Engineer: The target is a FabA-like domain protein from Bacillales: MSRRPDYGHLLTMLPHQFPLRLLDEVKDYSPGKFLVAGCSPLPLKIYFGNTDTIPPTLLIEGLAQACVILTQLETAPLEEDEVPLLGAIKAKLLMPVSWQEPITYKVEPVRILSKKAIFTGTLYRSDGTMAVSAELSVAVAATSNS

The starting minibinder is: ERIKEKDFEVLDPPHPLLGFVLALELGKMKDGEYIFKVKAPSLGKIYKIKVIVKDNTIEKKIIEEKDIQ

Co-folded model of the target and the binder:
């Protein structure tokens, strides 16, 4: 008997809201191995310069947001006084990405510690071709409310 | 300590990840090295972020972190 996981609540693990949240759904999660998320990016276009193709920094941010979800699943949810911080990035931009078709983010842990994590991330176009390949560091930082 | 490839810019974003995206604006950036100053009041910090764009590769790292007084 196959089991169909419900990932619908995992987007609430991000502190971001539209148009700053760059993921529409979590498609798959394999503990310790990967998280797969998706986005239909056309509604974002007007908010980010109405450019011909998606700015690469948004693609990297989408990968980072997927990493933030995966970090929380593998460690603990963010506390109210905590925010994600994107550290070091090295990303290869293999081809431009259209606003017109859905995209897929896949992130895999390289190392996860309690407040820092390193991932590899890949962005796929709707036809399955790889458009971005990256290594990303994510950290959790506490807000300075006192 | 001079910024060599791009004018210095100070930003005050509501979230550090959003501030990174807004500060970089890499969709039109040519190959080069860029230094951004990002103010993050919710963390009590100011960061210098170095970005290198070359050969279809983007590298980013935080090169300085200071407390907001």
């Amino acid at each position: 008997m196959s089991r169909r996981p419900d990932y619908g609540h995992l987007l609430t693990m991000l502190p971001h809201q539209f148009p700053l949240r760059l993921l529409d759904e979590v498609k798959d999660y394999s503990p310790g191995k990967f998280l797969v998320a998706g986005c239909s990016p056309l509604p974002l276009k007007i908010y980010f310069g109405n450019t011909d193709t998606i700015p690469p920094t948004l693609l990297i941010e989408g990968l980072a947001q997927a990493c933030v979800i995966l970090t929380q699943l593998e460690t603990a949810p963010l506390e109210e006084d905590e925010v994600p911080l994107l550290g070091a990035i090295k990303a290869k931009l293999l081809m431009p990405v259209s606003w017109q078709e859905p995209i897929t983010y896949k992130v895999e842990p390289v190392r996860i510690l309690s407040k820092k994590a390193i991932f590899t991330g890949t962005l796929y176009r709707s036809d399955g071709t790889m458009a971005v390949s990256a290594e990303l560091s994510v950290a959790v930082a506490a807000t300075s409310n006192s | 300590e001079r910024i060599k490839e791009k004018d210095f810019e100070v930003l005050d974003p509501p979230h550090p990840l959003l501030g990174f995206v807004l500060a970089l604006e890499l969709g039109k950036m040519k190959d080069g090295e860029y230094i951004f100053k990002v103010k993050a009041p919710s963390l009590g910090k100011i960061y210098k972020i170095k970005v290198i764009v070359k050969d279809n590769t983007i590298e980013k790292k935080i090169i300085e972190e200071k407390d907001i007084q």

All structures and binding outcomes here are computed, and none is measured.

What happens when the binder gets L43->A, Y47->V and K60->N?

Analyst: Predicted affinity decreases. Binder L43 lay against target V83 and T143, Y47 grazed target L85, and K60 hydrogen-bonded to the backbone of target L86 and I89. Shortening these side chains may remove support, but the mutant cannot be placed reliably.

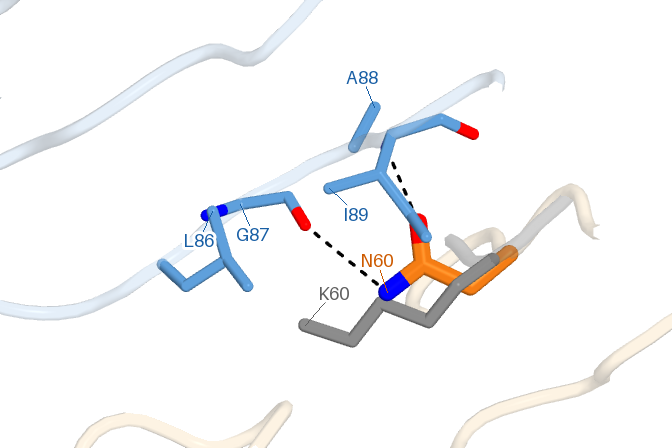
Binder K60->N beside target L86, G87, A88 and I89, with the old side chain gray, the new one orange and target residues blue. Throughout, dashed lines are the polar contacts of just the one model drawn; a bond that most other predictions lack is treated as absent in the text.

Engineer: What about K4->Y with K60->Q?

Analyst: The pair is predicted to be harmless. Binder position 4 stays off the interface. Q60 keeps the backbone pairing with target I89 but loses the bond to target L86, perhaps offset by new packing on target L58 and A88. The start remains the reference.

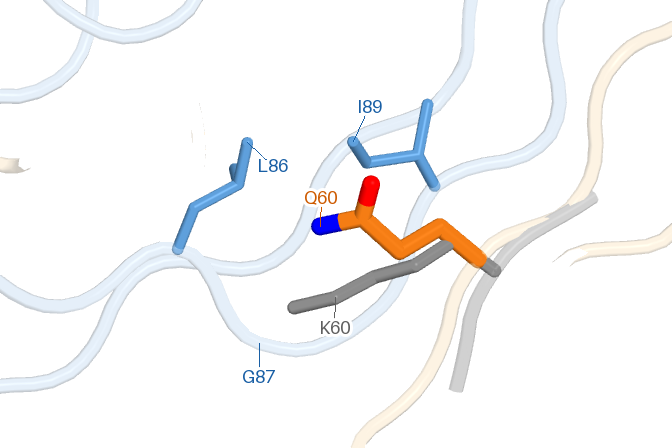
Binder K60->Q near target L86, G87 and I89.

Engineer: And L17->Q with V21->R?

Analyst: Computed binding holds level. In the binder's helix, L17 rested on target P84, L85 and L86, whereas Q17 only skims that area. Position 21 has no lasting contact either way. That leucine's packing seems dispensable.

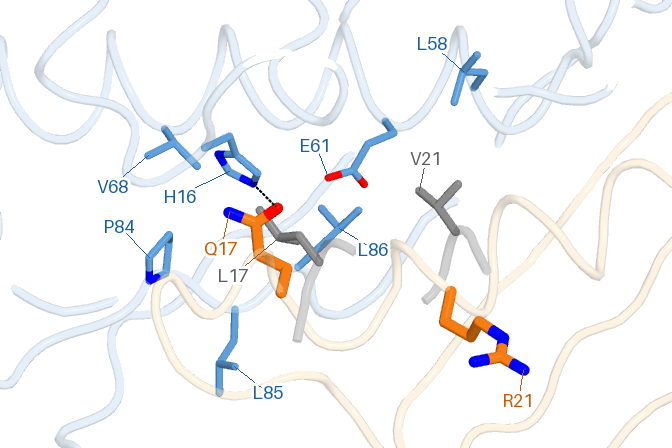
Binder L17->Q and V21->R, with target H16, E61, P84, L85 and L86.

Engineer: How do P14->L, A40->V and K60->Q fare?

Analyst: Predicted affinity increases, making this the reference. Binder L14 reaches target P15, which the proline did not, while position 40 stays out of contact. Q60 hydrogen-bonds to the backbone of target G87 instead of L86. Since K60->Q was in a neutral round earlier, the added nonpolar contact is a plausible but unisolated cause.

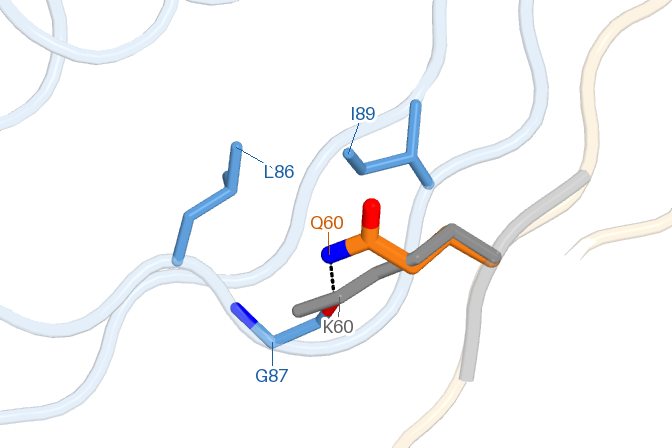
Binder K60->Q alongside target L86, G87 and I89.

Engineer: What do V21->M and M29->N do?

Analyst: They score about even with the reference. Neither binder position engages the target before or after. The salt bridge from binder E59 to target K90 disappears, apparently at little cost.

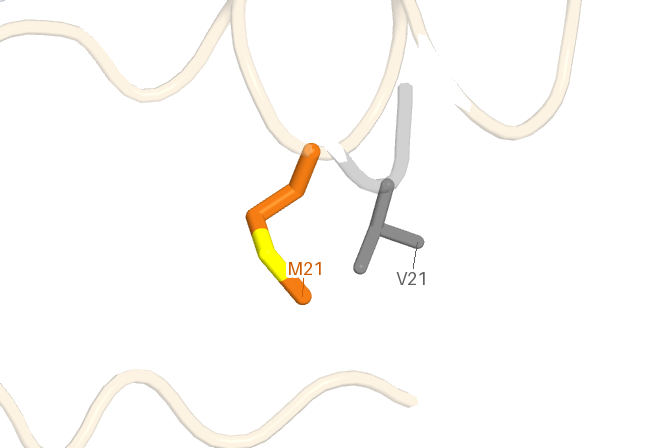
Binder V21->M, with no target residue close enough to draw.

Engineer: Suppose the binder takes L18->N and E59->K?

Analyst: That is expected to hurt. Binder L18 packed against target L85, and E59 paired with target K90. Asparagine removes nonpolar surface, and lysine could repel target K90. With no dependable model of this complex, both explanations are inferences.

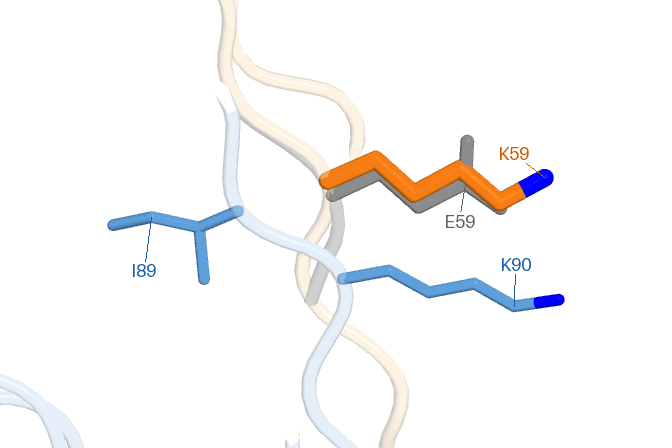
Binder E59->K near target I89 and K90.

Engineer: What about P13->V, L43->N and T57->M?

Analyst: Computed binding goes down. Binder P13 brushed target V83, L43 covered target V83, A141 and T143, and T57 leaned on target K90. The new arrangement is uncertain. Both rounds replacing L43 lose ground, suggesting that patch favors a sizeable nonpolar group, though other mutations accompany each.

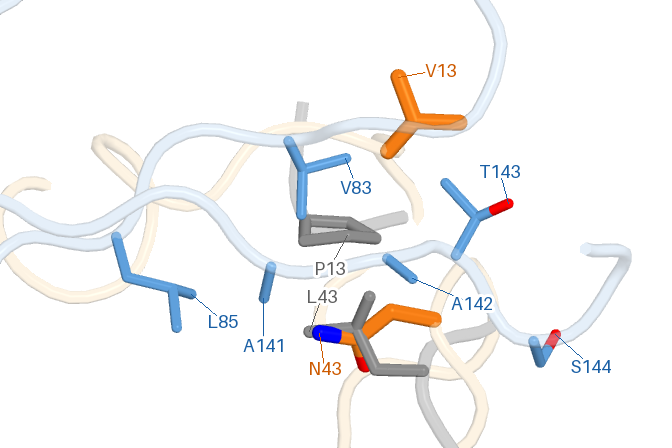
Binder L43->N and P13->V, with target V83, L85, A141 and T143.

Engineer: And H15->Y with V21->M?

Analyst: Predicted affinity is essentially unchanged. Binder H15 touched target L20, while Y15 lies against target H16 and Q65, possibly an even trade. Position 21 still has no stable partner.

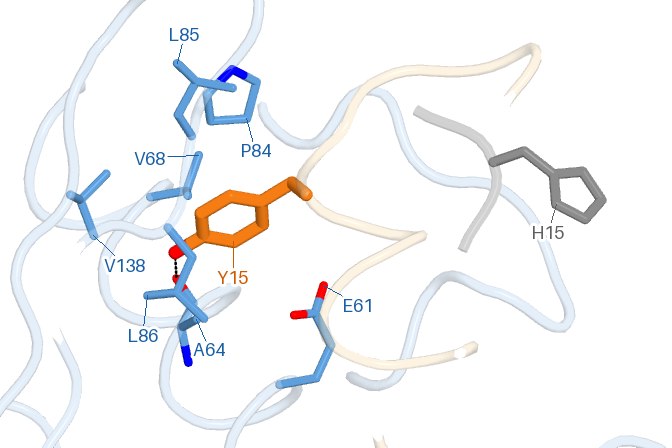
Binder H15->Y, the old binder overlaid on the new pose, with target E61, A64, V68 and L86.

Engineer: How about P41->E, I58->V and K61->Q?

Analyst: This scores below the reference. Binder V58 retains isoleucine's packing on target I60 and L93 and its backbone bond to target A91. Position 41 remains out of contact, and 61 still grazes target G87 and A88. Valine may fill the space less well, but the contacts leave the drop unexplained.

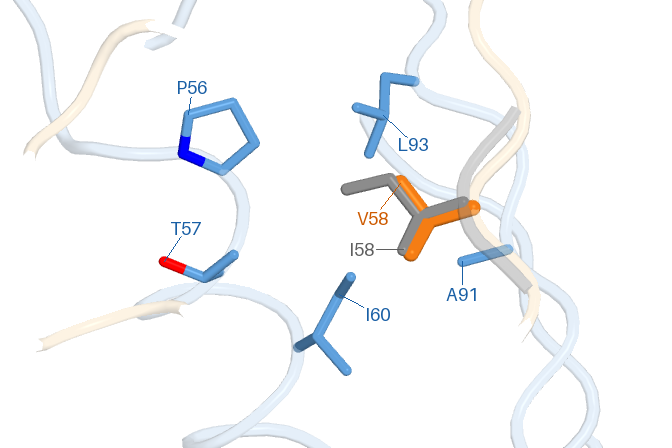
Binder I58->V among target I60, A91 and L93.

Engineer: What follows from L14->Y, A23->V and L24->Y?

Analyst: Computed binding stays about the same. Binder Y14 keeps the contact with target P15 and adds a backbone hydrogen bond to target H16. Position 23 lets go of target T57 and L58, and 24 leaves target F48. With further contacts changing elsewhere, gains and losses may cancel.

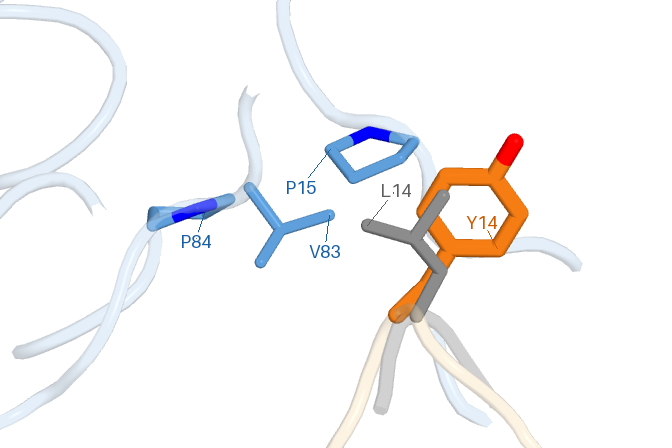
Binder L14->Y near target P15, V83 and P84.

Engineer: What about F20->M, T57->D and I58->M?

Analyst: Together they are predicted to be harmful. Binder M20 extends its packing from target F48 to target L20 and E61. D57 swaps packing on target K90 for a salt bridge to target K92, while binder E59 loses its bridge. M58 still touches target I60 but leaves target L93. Alongside the valine result, this hints that isoleucine's shape suits that spot.

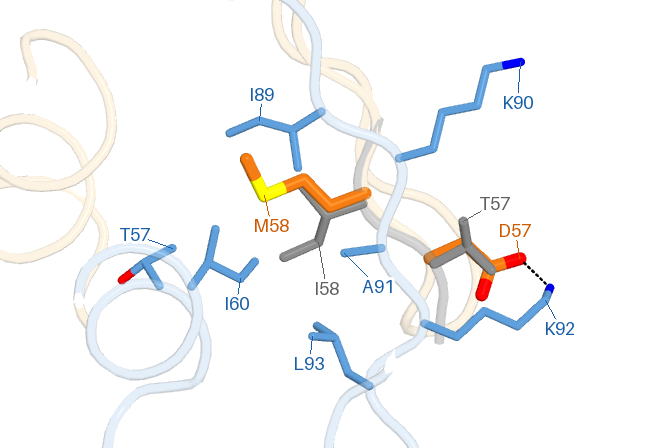
Binder I58->M and T57->D, with target I60, K90, A91, K92 and L93.

Engineer: And P16->I, L17->Q and V53->L?

Analyst: These are expected to help, and the reference takes them on. None of these binder positions had a persistent contact in the previous reference. The binder shifts: Q17 hydrogen-bonds to the backbone of target T57 and packs against target E61, I16 grazes target L85, and L53 stays clear. Binder L14, L18 and V21 gain target P84, F48 and P55 respectively, while F20 and A23 lose contacts. L17->Q appeared in a neutral round earlier, so any benefit probably depends on its surroundings.

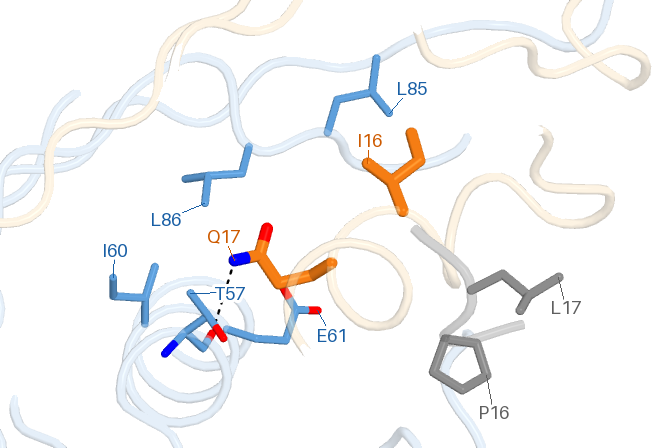
Binder L17->Q and P16->I, the old binder overlaid on the new pose, with target T57, E61, L85 and L86.

Engineer: What happens with V21->M and T57->I?

Analyst: Computed binding goes up, and both join the reference. Binder V21 touched target P55, T57 and L58; the longer M21 spans target F48, P55 and L58. Binder I57 lies along target K92 as well as K90, plausibly using their nonpolar stems, and E25 gains hydrogen bonds to target T57. Methionine may matter only now that position 21 faces the target, though its share cannot be separated.

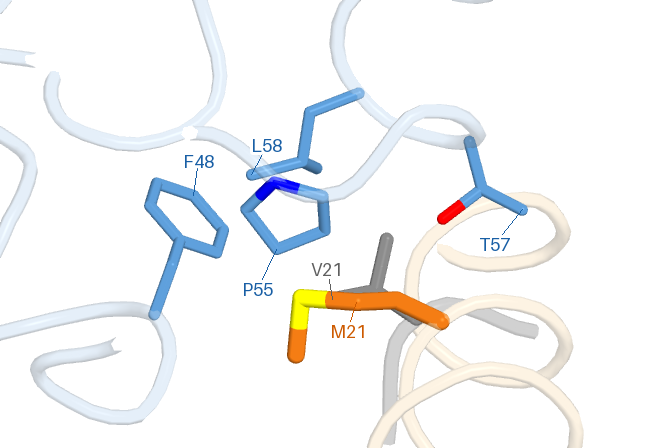
Binder V21->M against target F48, P55, T57 and L58.

Engineer: How do L26->S and Q60->L compare?

Analyst: They score below the reference. Binder position 26 loses a faint touch on target T51, while L60 keeps glutamine's backbone pairing and packing with target I89. Elsewhere, binder Q17 loses its hydrogen bond and M21 leaves target F48 and P55, so the cost may be indirect.

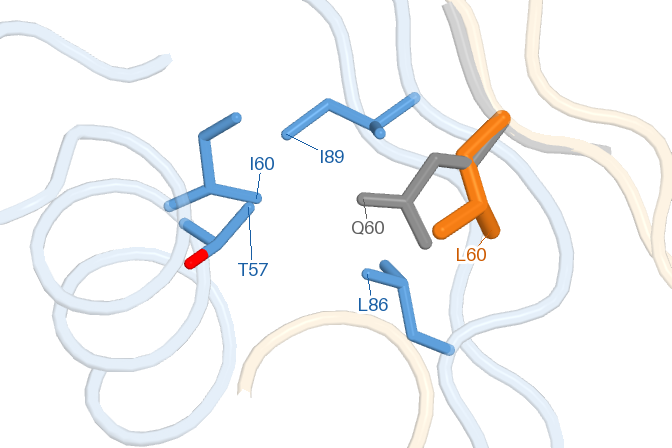
Binder Q60->L with target T57, I60, L86 and I89.

Engineer: What about E1->Q and F20->I?

Analyst: The pair is predicted to be helpful and is carried forward. Binder position 1 never engages the target, and I20 gives up phenylalanine's light touch on target T57. Binder L18 gains target L20, and M21 gains target T57 as E25 releases it. The helix may settle better, but the mutated residues' own contacts don't explain the gain.

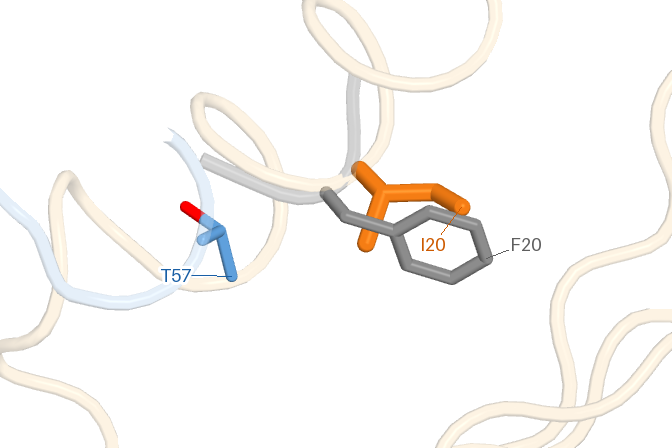
Binder F20->I near target T57.

Engineer: And P13->V with I62->Q?

Analyst: Predicted affinity decreases. Binder V13 adds target L85 to the proline's contact with target V83. I62 packed on target L85 and paired with the backbone of target G87, whereas Q62 only brushes them. Binder Q17 also loses its hydrogen bond. A polar side chain may anchor this strand poorly, though P13->V was in an earlier losing round too.

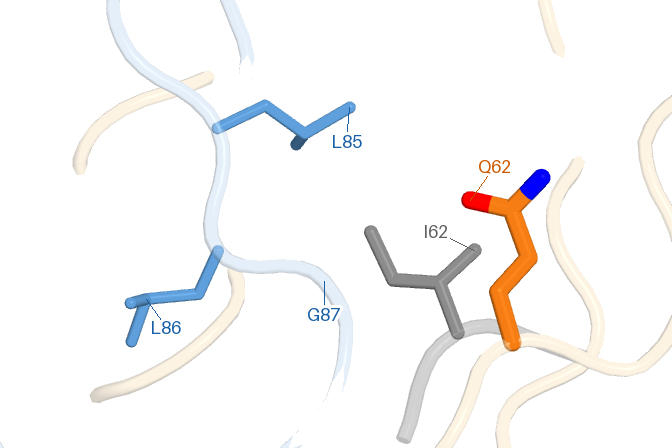
Binder I62->Q beside target L85, L86 and G87.

Engineer: What do H15->Y and D31->E do?

Analyst: They are predicted to be harmless, and the reference stays. Either ring at binder position 15 rests on target L20, and position 31 stays off the interface. Binder L18 loses target L20, seemingly with little consequence.

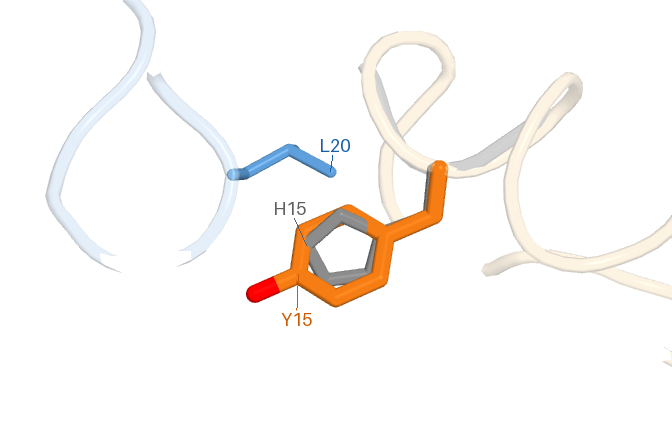
Binder H15->Y next to target L20.

Engineer: Which design comes out best?

Analyst: The one carrying E1->Q, P14->L, P16->I, L17->Q, F20->I, V21->M, A40->V, V53->L, T57->I and K60->Q. Its predicted binding is far better than the start's, and its interface is modelled with confidence: QRIKEKDFEVLDPLHIQLGIMLALELGKMKDGEYIFKVKVPSLGKIYKIKVILKDNIIEQKIIEEKDIQ

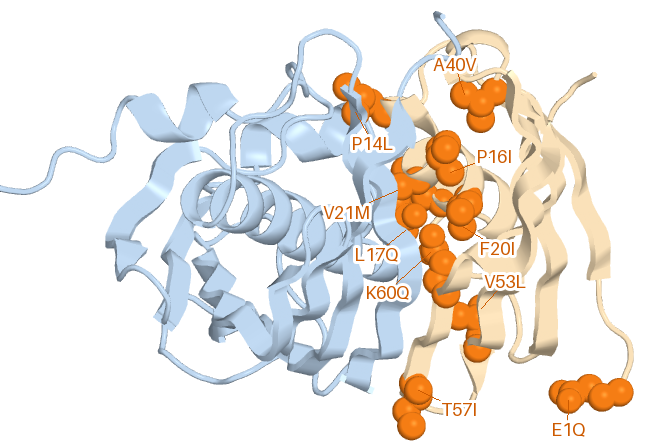
The whole final complex, with the target pale blue, the binder pale orange and side chains that differ from the start as orange spheres.

Engineer: So what does this target want from a binder?

Analyst: The predictions favor a paired strand supported by a largely nonpolar helix. Binder residues 56, 58, 60 and 62 make backbone hydrogen bonds to target L93, A91, I89 and G87. Along that stretch they favor isoleucine at 58 against target I60 and L93, at 62 against target L85, and at 57 beside target K90, with glutamate at 59 and glutamine at 60.

In the helix, they favor leucine at 14 on target P15, H16 and P84, glutamine at 17 bonding to the backbone of target T57, leucine at 18 on target L20 and F48, and methionine at 21 across target F48, P55, T57 and L58. Outside it, binder L43 covers target V83, A141 and T143, and Y47 meets target L85.

Since the mutations came in groups, the cautions are tentative: avoid polar residues at binder 18, 43 and 62, a small one at 43, a positive charge at 59, valine at 13, valine or methionine at 58, and asparagine or leucine at 60.